Researcher: An arginine on one of the target's strands meets two binder helices at once, beside a patch of aromatic and aliphatic side chains. The target is a DUF2116 family Zn-ribbon domain-containing protein from Niabella, and the design is a 74-residue minibinder.

Target: MYAENQLNMPTPPSSPKKCLFCHKPVKGRSDKKFCDDYCRNNYNNAQKGNATNLIRNVNNALRKNRQLLSGHLKEGDKNIKIQRSKLQSAGFQFKYSTNQYRTKDGRTYFFCYDFGYLLLENEWVLVVRK

Starting binder: QSAEELIERARELLARARRLLRDGSGDEDLLDELYTFEFQIEQNGVDDEELQGLIRAFIEIIEARLRRRREERQ

This is the structural model for those sequences.
Amino acid sequence: MYAENQLNMPTPPSSPKKCLFCHKPVKGRSDKKFCDDYCRNNYNNAQKGNATNLIRNVNNALRKNRQLLSGHLKEGDKNIKIQRSKLQSAGFQFKYSTNQYRTKDGRTYFFCYDFGYLLLENEWVLVVRK
Amino acid sequence: QSAEELIERARELLARARRLLRDGSGDEDLLDELYTFEFQIEQNGVDDEELQGLIRAFIEIIEARLRRRREERQ
Repeated sequence: MYAENQLNMPTPPSSPKKCLFCHKPVKGRSDKKFCDDYCRNNYNNAQKGNATNLIRNVNNALRKNRQLLSGHLKEGDKNIKIQRSKLQSAGFQFKYSTNQYRTKDGRTYFFCYDFGYLLLENEWVLVVRK
Repeated sequence: QSAEELIERARELLARARRLLRDGSGDEDLLDELYTFEFQIEQNGVDDEELQGLIRAFIEIIEARLRRRREERQ
């Protein structure tokens, strides 16, 4: 006689847990839906519509770009040099910046808020802070 | 941080650069510092033509040396 007493049965897990946004496995609690706040925010943006999603995705890309630049430049250091490919493989998007600054001698720095970079020869990128 | 501190640090860099150019060691790191001071001096509104001219001159010297070394390896 099992049908009427189903209220006491645990709900079985439906499937292995994957991030709802990036679809990679998610470690931790069984109700965890996202890898991190980035994945959760992008998923929620998709639920709100296309025009809002475009604005939000650009803002998220700029925020991620800033995090990548700031993560390489240690507190107290004035600069760090890193390969373009290392930034790109970590998800840096060179097409998005908040502003540019061109020095008197024509060197152009691209900024994601308070962190910026200068493109150098041999695929080097010089990271600086305002 | 202050314009005065930045100018003093830039002059210390230039003094060190004069010594390092004789040795030829550390050119890439020195160039990175020179680019950074070029940027910082302009961001802080320092309008010192002699200082900026010296920084540019050292940048040009080191860029030319690094270019020659690259060509010699080919």

Modeller: That arginine is R107. All structures and outcomes here are computed, not measured. Binder helix 2 lies across the target's strands, with helix 3 alongside. Residues numbered 78 or higher are the target's, and the lower ones we discuss are the binder's. Each step mutates the template, meaning the best design so far.

Researcher: Is I59L, in helix 3, an upgrade over the starting template?

Modeller: No, it's a large predicted downgrade. I59 rests against target R107, whereas the leucine variant cannot be placed reliably. Leucine is just as hydrophobic but branches farther from the backbone, so shape may matter here.

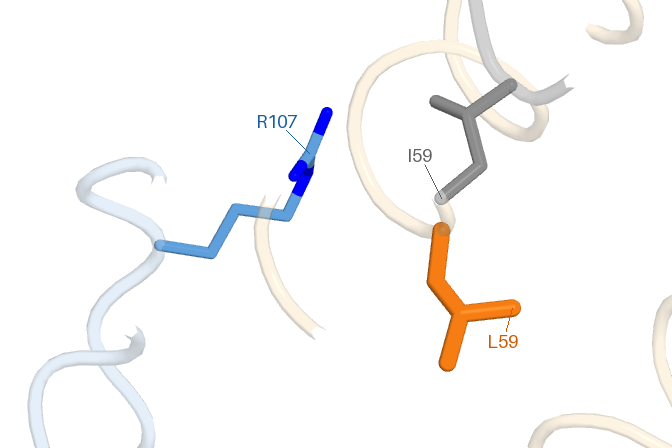
I59L laid onto the earlier pose near target R107, with the old side chain gray, the new one orange and the target's residues blue. In every panel, a dashed line is a polar contact in that particular model; some don't hold up in repeat predictions, and the text doesn't count them.

Researcher: Which direction does binding move with Y35V in helix 2 and D47E in a loop?

Modeller: Downward, in the prediction. Y35 lies against target R107, L118, L120 and L126 and makes a backbone hydrogen bond with Y109. Valine keeps only R107. The loop loses just a glancing touch on K104, so the missing ring is the likelier cause, though the mutations aren't separated.

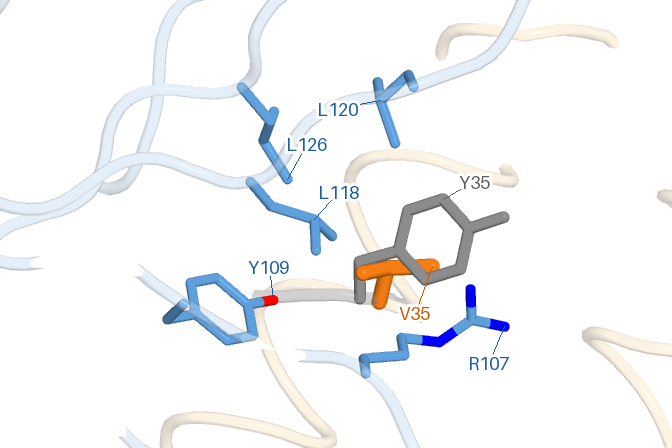
Y35V with target R107, Y109, L118, L120 and L126.

Researcher: Would the Y35E variant bind less well than the template?

Modeller: Yes, it's predicted to bind far less well. No dependable arrangement of the complex emerges. Presumably a charged carboxylate is a poor substitute for a ring lying on the target's leucines.

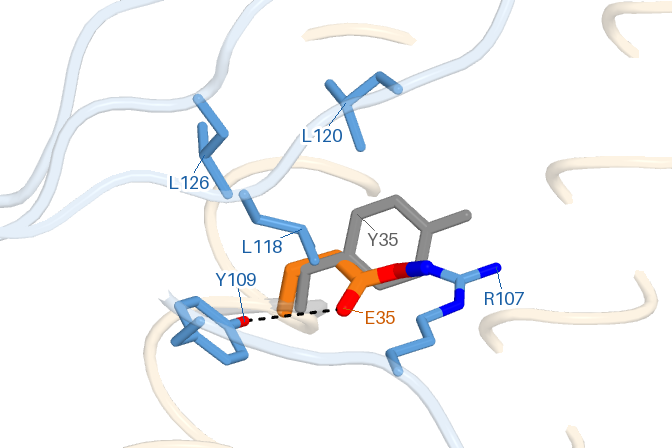
Y35E with target R107, Y109, L118, L120 and L126.

Researcher: Is F39L, in helix 2, an upgrade?

Modeller: Yes, a predicted upgrade, and it becomes the template. Leucine keeps phenylalanine's contacts with target Y101, Y109, F111 and V128. Binder Q43 now reaches Y101, while E38 stops leaning on R107. A smaller side chain may let the helix settle more easily on this aromatic patch.

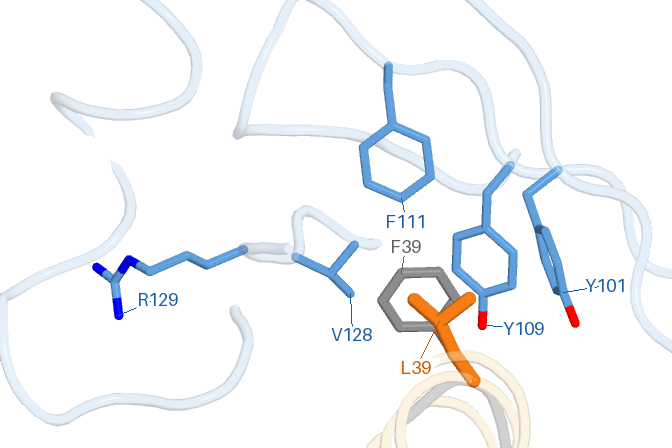
F39L among target Y101, Y109, F111 and V128.

Researcher: Which direction does binding move with T36A, also in helix 2?

Modeller: Nowhere; predicted binding stays flat, so the template stands. T36 touches target K78 and hydrogen-bonds to N79. Alanine simply rests against N79, which appears to suffice in this design.

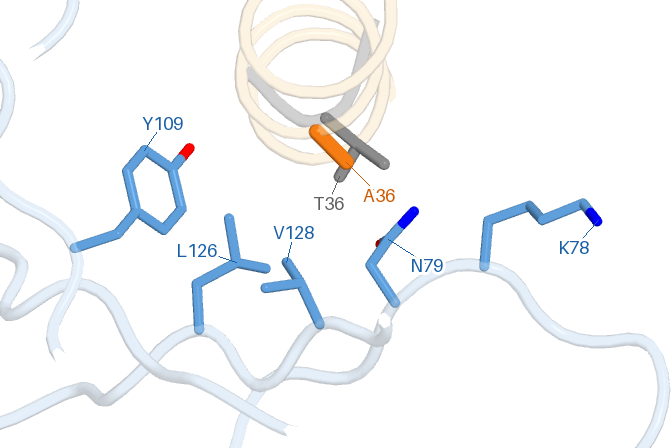
T36A near target K78, N79 and V128.

Researcher: Would a variant with F37I and Q43M, both in helix 2, bind less well?

Modeller: No, it's expected to bind better, and both mutations carry forward. Q43 touches target Y101, while methionine also reaches F111 and K130, plausibly extending the hydrophobic contact. Position 37 has no lasting target contact either way, but its contribution can't be excluded.

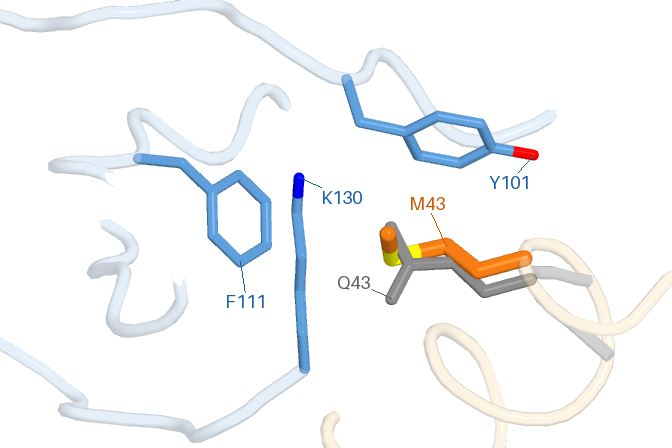
Q43M with target Y101, F111 and K130.

Researcher: Is E42Q, in helix 2, an upgrade over that template?

Modeller: No, it's a sideways move in the prediction, and isn't kept. Glutamine still contacts target Y101, T103 and K104, with hydrogen bonds to Y101 and the K104 backbone. Binder E49 gains a salt bridge to K104. The charge at 42 seems dispensable.

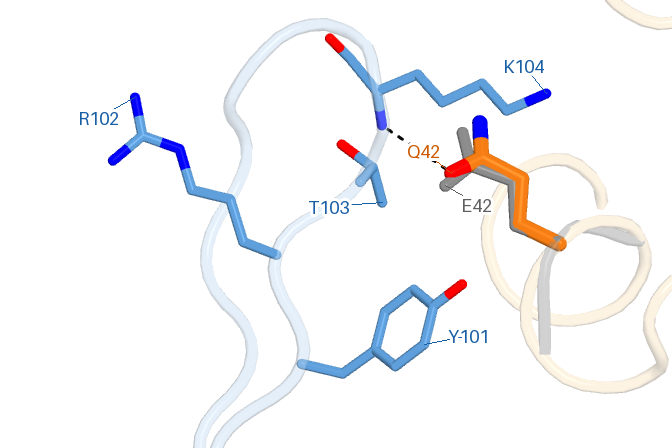
E42Q beside target Y101, T103 and K104.

Researcher: Which way does binding go with I59T?

Modeller: It stays level in the model, and I59 remains. Threonine only grazes target R107, while binder E38 gains a hydrogen bond to T103. Threonine, like isoleucine, branches at its beta carbon, which may be why it is tolerated where leucine isn't.

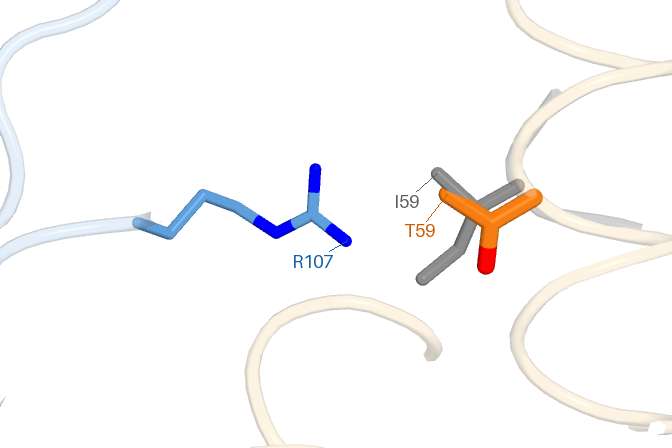
I59T beside target R107.

Researcher: Would Q40S in helix 2, together with I59W, weaken binding?

Modeller: Yes, greatly, by prediction. Serine loses Q40's faint contacts with target K78 and R129, and tryptophan, despite its size, hardly meets R107. Binder Y35 also loses L118, and R56 no longer rests on D105. The bulky ring may disturb the fit, though Q40S could share the blame.

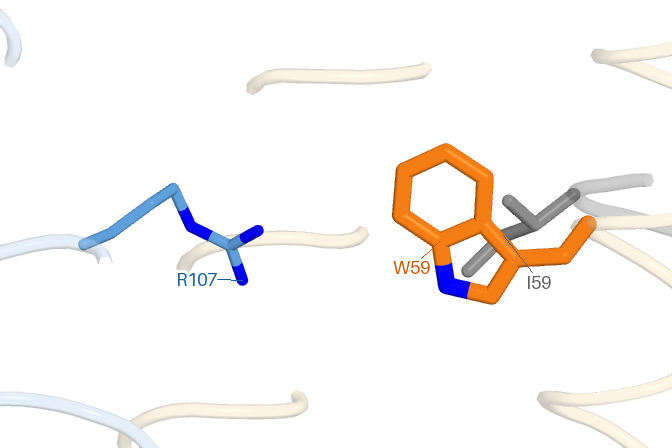
I59W near target R107, with the old binder laid onto the new pose.

Researcher: Is T36V with Q52K, in helix 3, an upgrade?

Modeller: No, it's computed as a sideways move, and neither is kept. Valine stays against target N79 but gives up the hydrogen bond and the K78 contact. K52 loses glutamine's hydrogen bond to K104. Neither bond looks essential in this template.

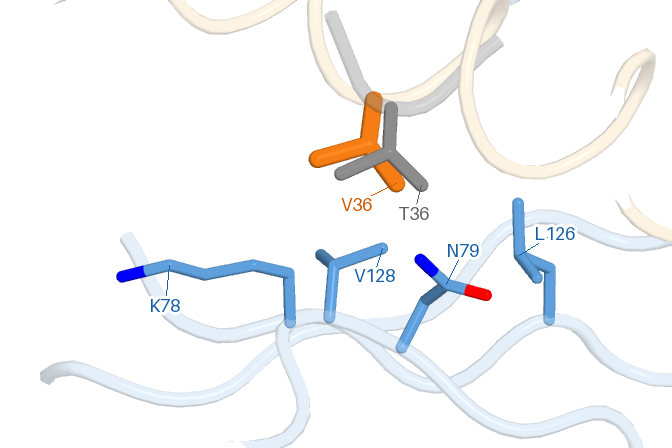
T36V near target K78, N79, L126 and V128.

Researcher: Which direction does binding move with Y35S and I59Q?

Modeller: Steeply downward, as modelled. Serine keeps the backbone hydrogen bond with target Y109 but none of the ring's packing, and Q59 leaves R107. Salt bridges from binder E28 to K81 and E63 to R107 also go. Both mutations strip packing from R107, so either may contribute.

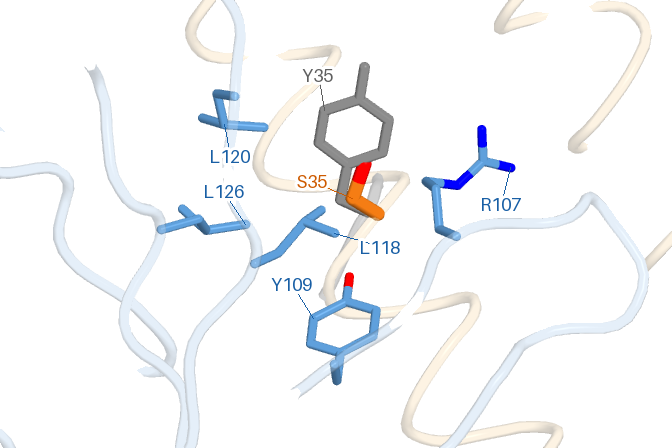
Y35S with target R107, Y109, L118, L120 and L126.

Researcher: Would E42Q combined with R70K, in helix 3, bind less well?

Modeller: No, it's predicted to bind about as well, leaving the template unchanged. Q42 again keeps glutamate's partners. The shorter K70 loses arginine's salt bridge with target E121, but binder E49 gains one with K104. The lost bridge may be minor, or compensated.

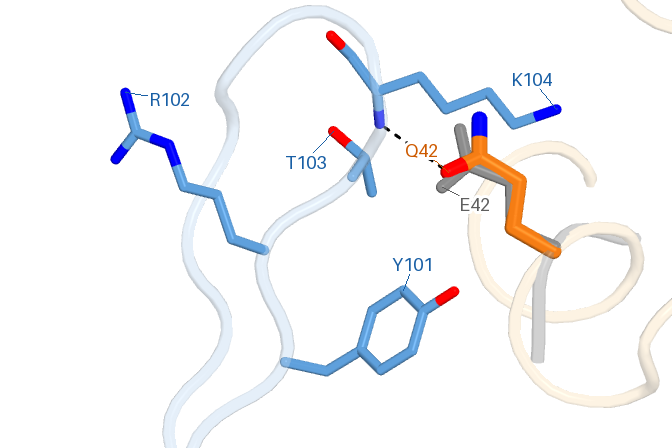
E42Q with target Y101, R102, T103 and K104.

Researcher: Is R9N, in helix 1, plus L39A an upgrade?

Modeller: Yes, it's a predicted upgrade and the new template. N9 removes a positive charge near target K78, which now pairs with binder E33. L39 touches Y101, Y109 and V128, and alanine only Y109, but binder T36 now reaches V128 and E38 hydrogen-bonds to Y109. Less repulsion, a closer fit or both could explain it.

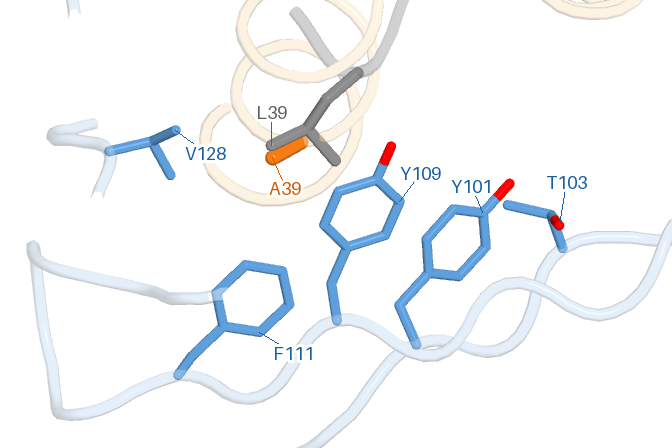
L39A among target Y101, Y109, F111 and V128.

Researcher: Where does binding go with Y35S and E38Q, both in helix 2?

Modeller: Far downward, the prediction says. In the template, Y35 covers the target's leucines, and E38 bridges to R107 and bonds to Y109. The variant has no trustworthy placement. Losing ring and charge together is a plausible cause, but their shares are unknown.

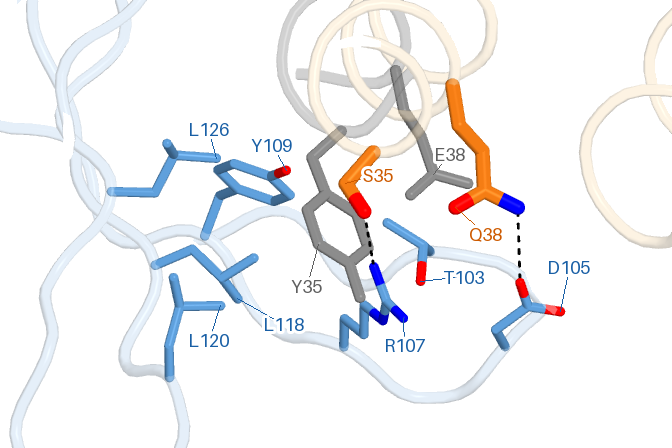
Y35S and E38Q with target R107, Y109, L118, L120 and L126.

Researcher: Would D32W with E42M, along the same helix, bind less well?

Modeller: Yes, less well in the model. Tryptophan keeps D32's packing against target K81 and L126 but cannot form its salt bridge with K81. E42 touches Y101 and F111 in this template, while methionine keeps only Y101. Binder R70 also loses E121. Extra hydrophobic surface apparently doesn't repay these losses.

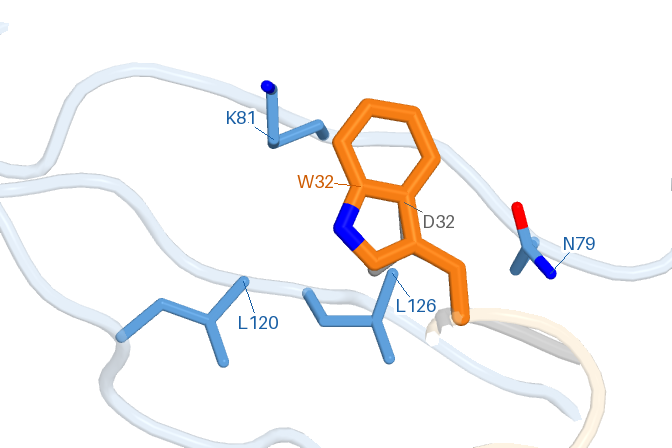
D32W near target N79, K81, L120 and L126.

Researcher: Is Y35F with T36V an upgrade?

Modeller: No, a predicted downgrade. Phenylalanine retains all of tyrosine's contacts, while valine loses the hydrogen bond to target N79 and the contact with V128. Binder E33 parts from K78, and E38 from Y109. That points toward position 36, without clearing Y35F.

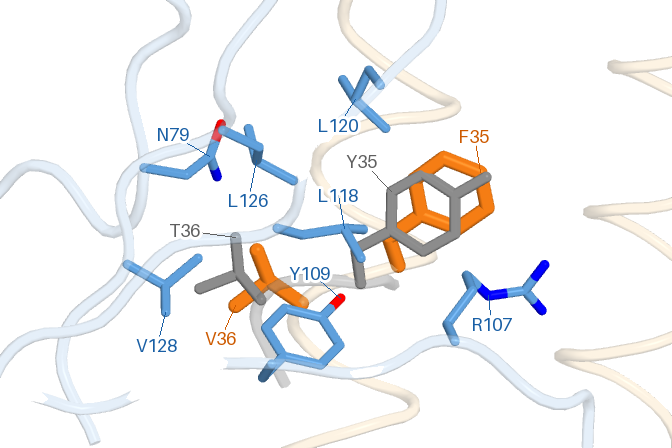
Y35F and T36V with target N79, R107, Y109, L126 and V128.

Researcher: Which direction does binding move with E38M?

Modeller: Sharply downward, by prediction. Glutamate pairs with target R107 and hydrogen-bonds to Y109; methionine can do neither and merely brushes Y109. Binder I59 also loses R107, suggesting that the carboxylate helps hold the arginine in place.

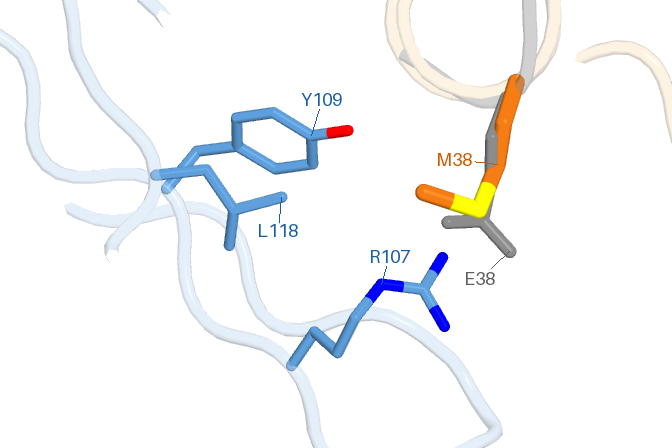
E38M near target R107, Y109 and L118, with the old binder laid onto the new pose.

Researcher: Would T36A, made on the present template, bind less well?

Modeller: Yes, this time it's expected to. Alanine touches target N79 but loses the hydrogen bond and the V128 contact. Binder E33 again separates from K78, and E38 from Y109. A mutation that was neutral earlier now costs something, perhaps because threonine supports the fit adopted with N9 and A39.

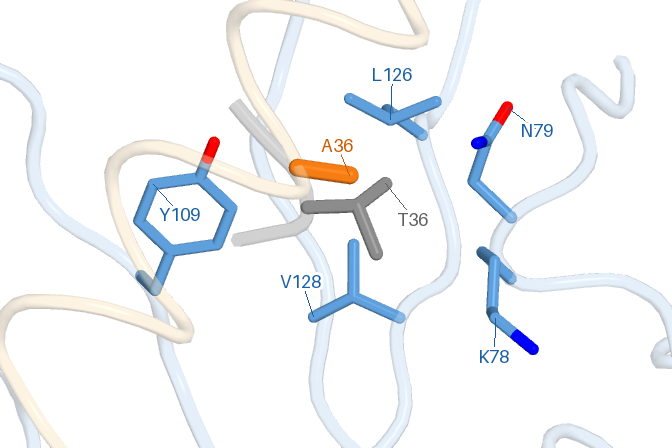
T36A with target K78, N79, Y109 and V128.

Researcher: Is A39L an upgrade?

Modeller: No, it's a computed downgrade. Leucine regains target Y101 and V128, but binder T36 loses V128, E33 its bridge to K78, and E38 its hydrogen bond to Y109. Since N9 stays, this isolates alanine's advantage. A small residue here seems to let its neighbours engage.

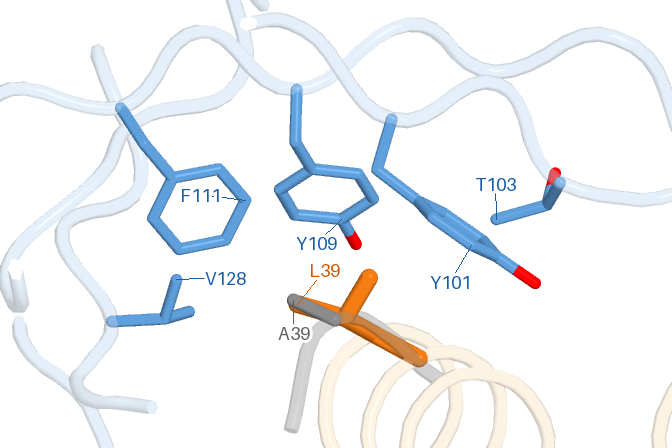
A39L among target Y101, Y109, F111 and V128.

Researcher: Which design comes out best overall?

Modeller: The one carrying R9N, F37I, F39A and Q43M relative to the start. It is predicted to bind far better than the starting design, with a confidently modelled interface.

Final binder: QSAEELIENARELLARARRLLRDGSGDEDLLDELYTIEAQIEMNGVDDEELQGLIRAFIEIIEARLRRRREERQ

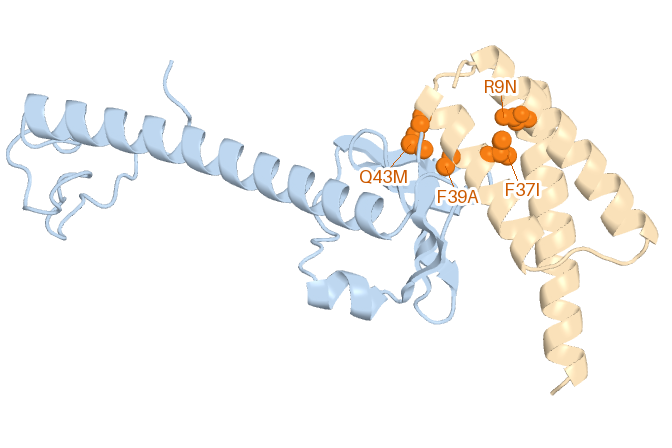
The whole final complex, with the target pale blue, the binder pale orange and side chains that differ from the start as orange spheres.

Researcher: What does this target want from a binder?

Modeller: The predictions favor an interface carried by helix 2. It needs an aromatic ring at 35, with tyrosine the best supported, over target L118, L120 and L126, and glutamate at 38 to engage R107 and Y109. At 39 they prefer alanine to leucine and leucine to phenylalanine, although the larger residues touch more of the target. With that alanine in place, they favor threonine at 36, between N79 and V128. In helix 3, position 59 suits a beta-branched residue, isoleucine or threonine, beside R107.

Paired mutations give weaker support for methionine at 43 against F111 and K130, an acid at 32 facing K81, and no positive charge at 9 near K78. Positions 52 and 70 tolerate lysine, and 42 tolerates glutamine, in the templates where these are tried.

The predictions argue against small or charged residues at 35, removing the carboxylate at 38, bulk at 39, and leucine or probably larger side chains at 59. A substitution that looks harmless also deserves another look once its neighbours change.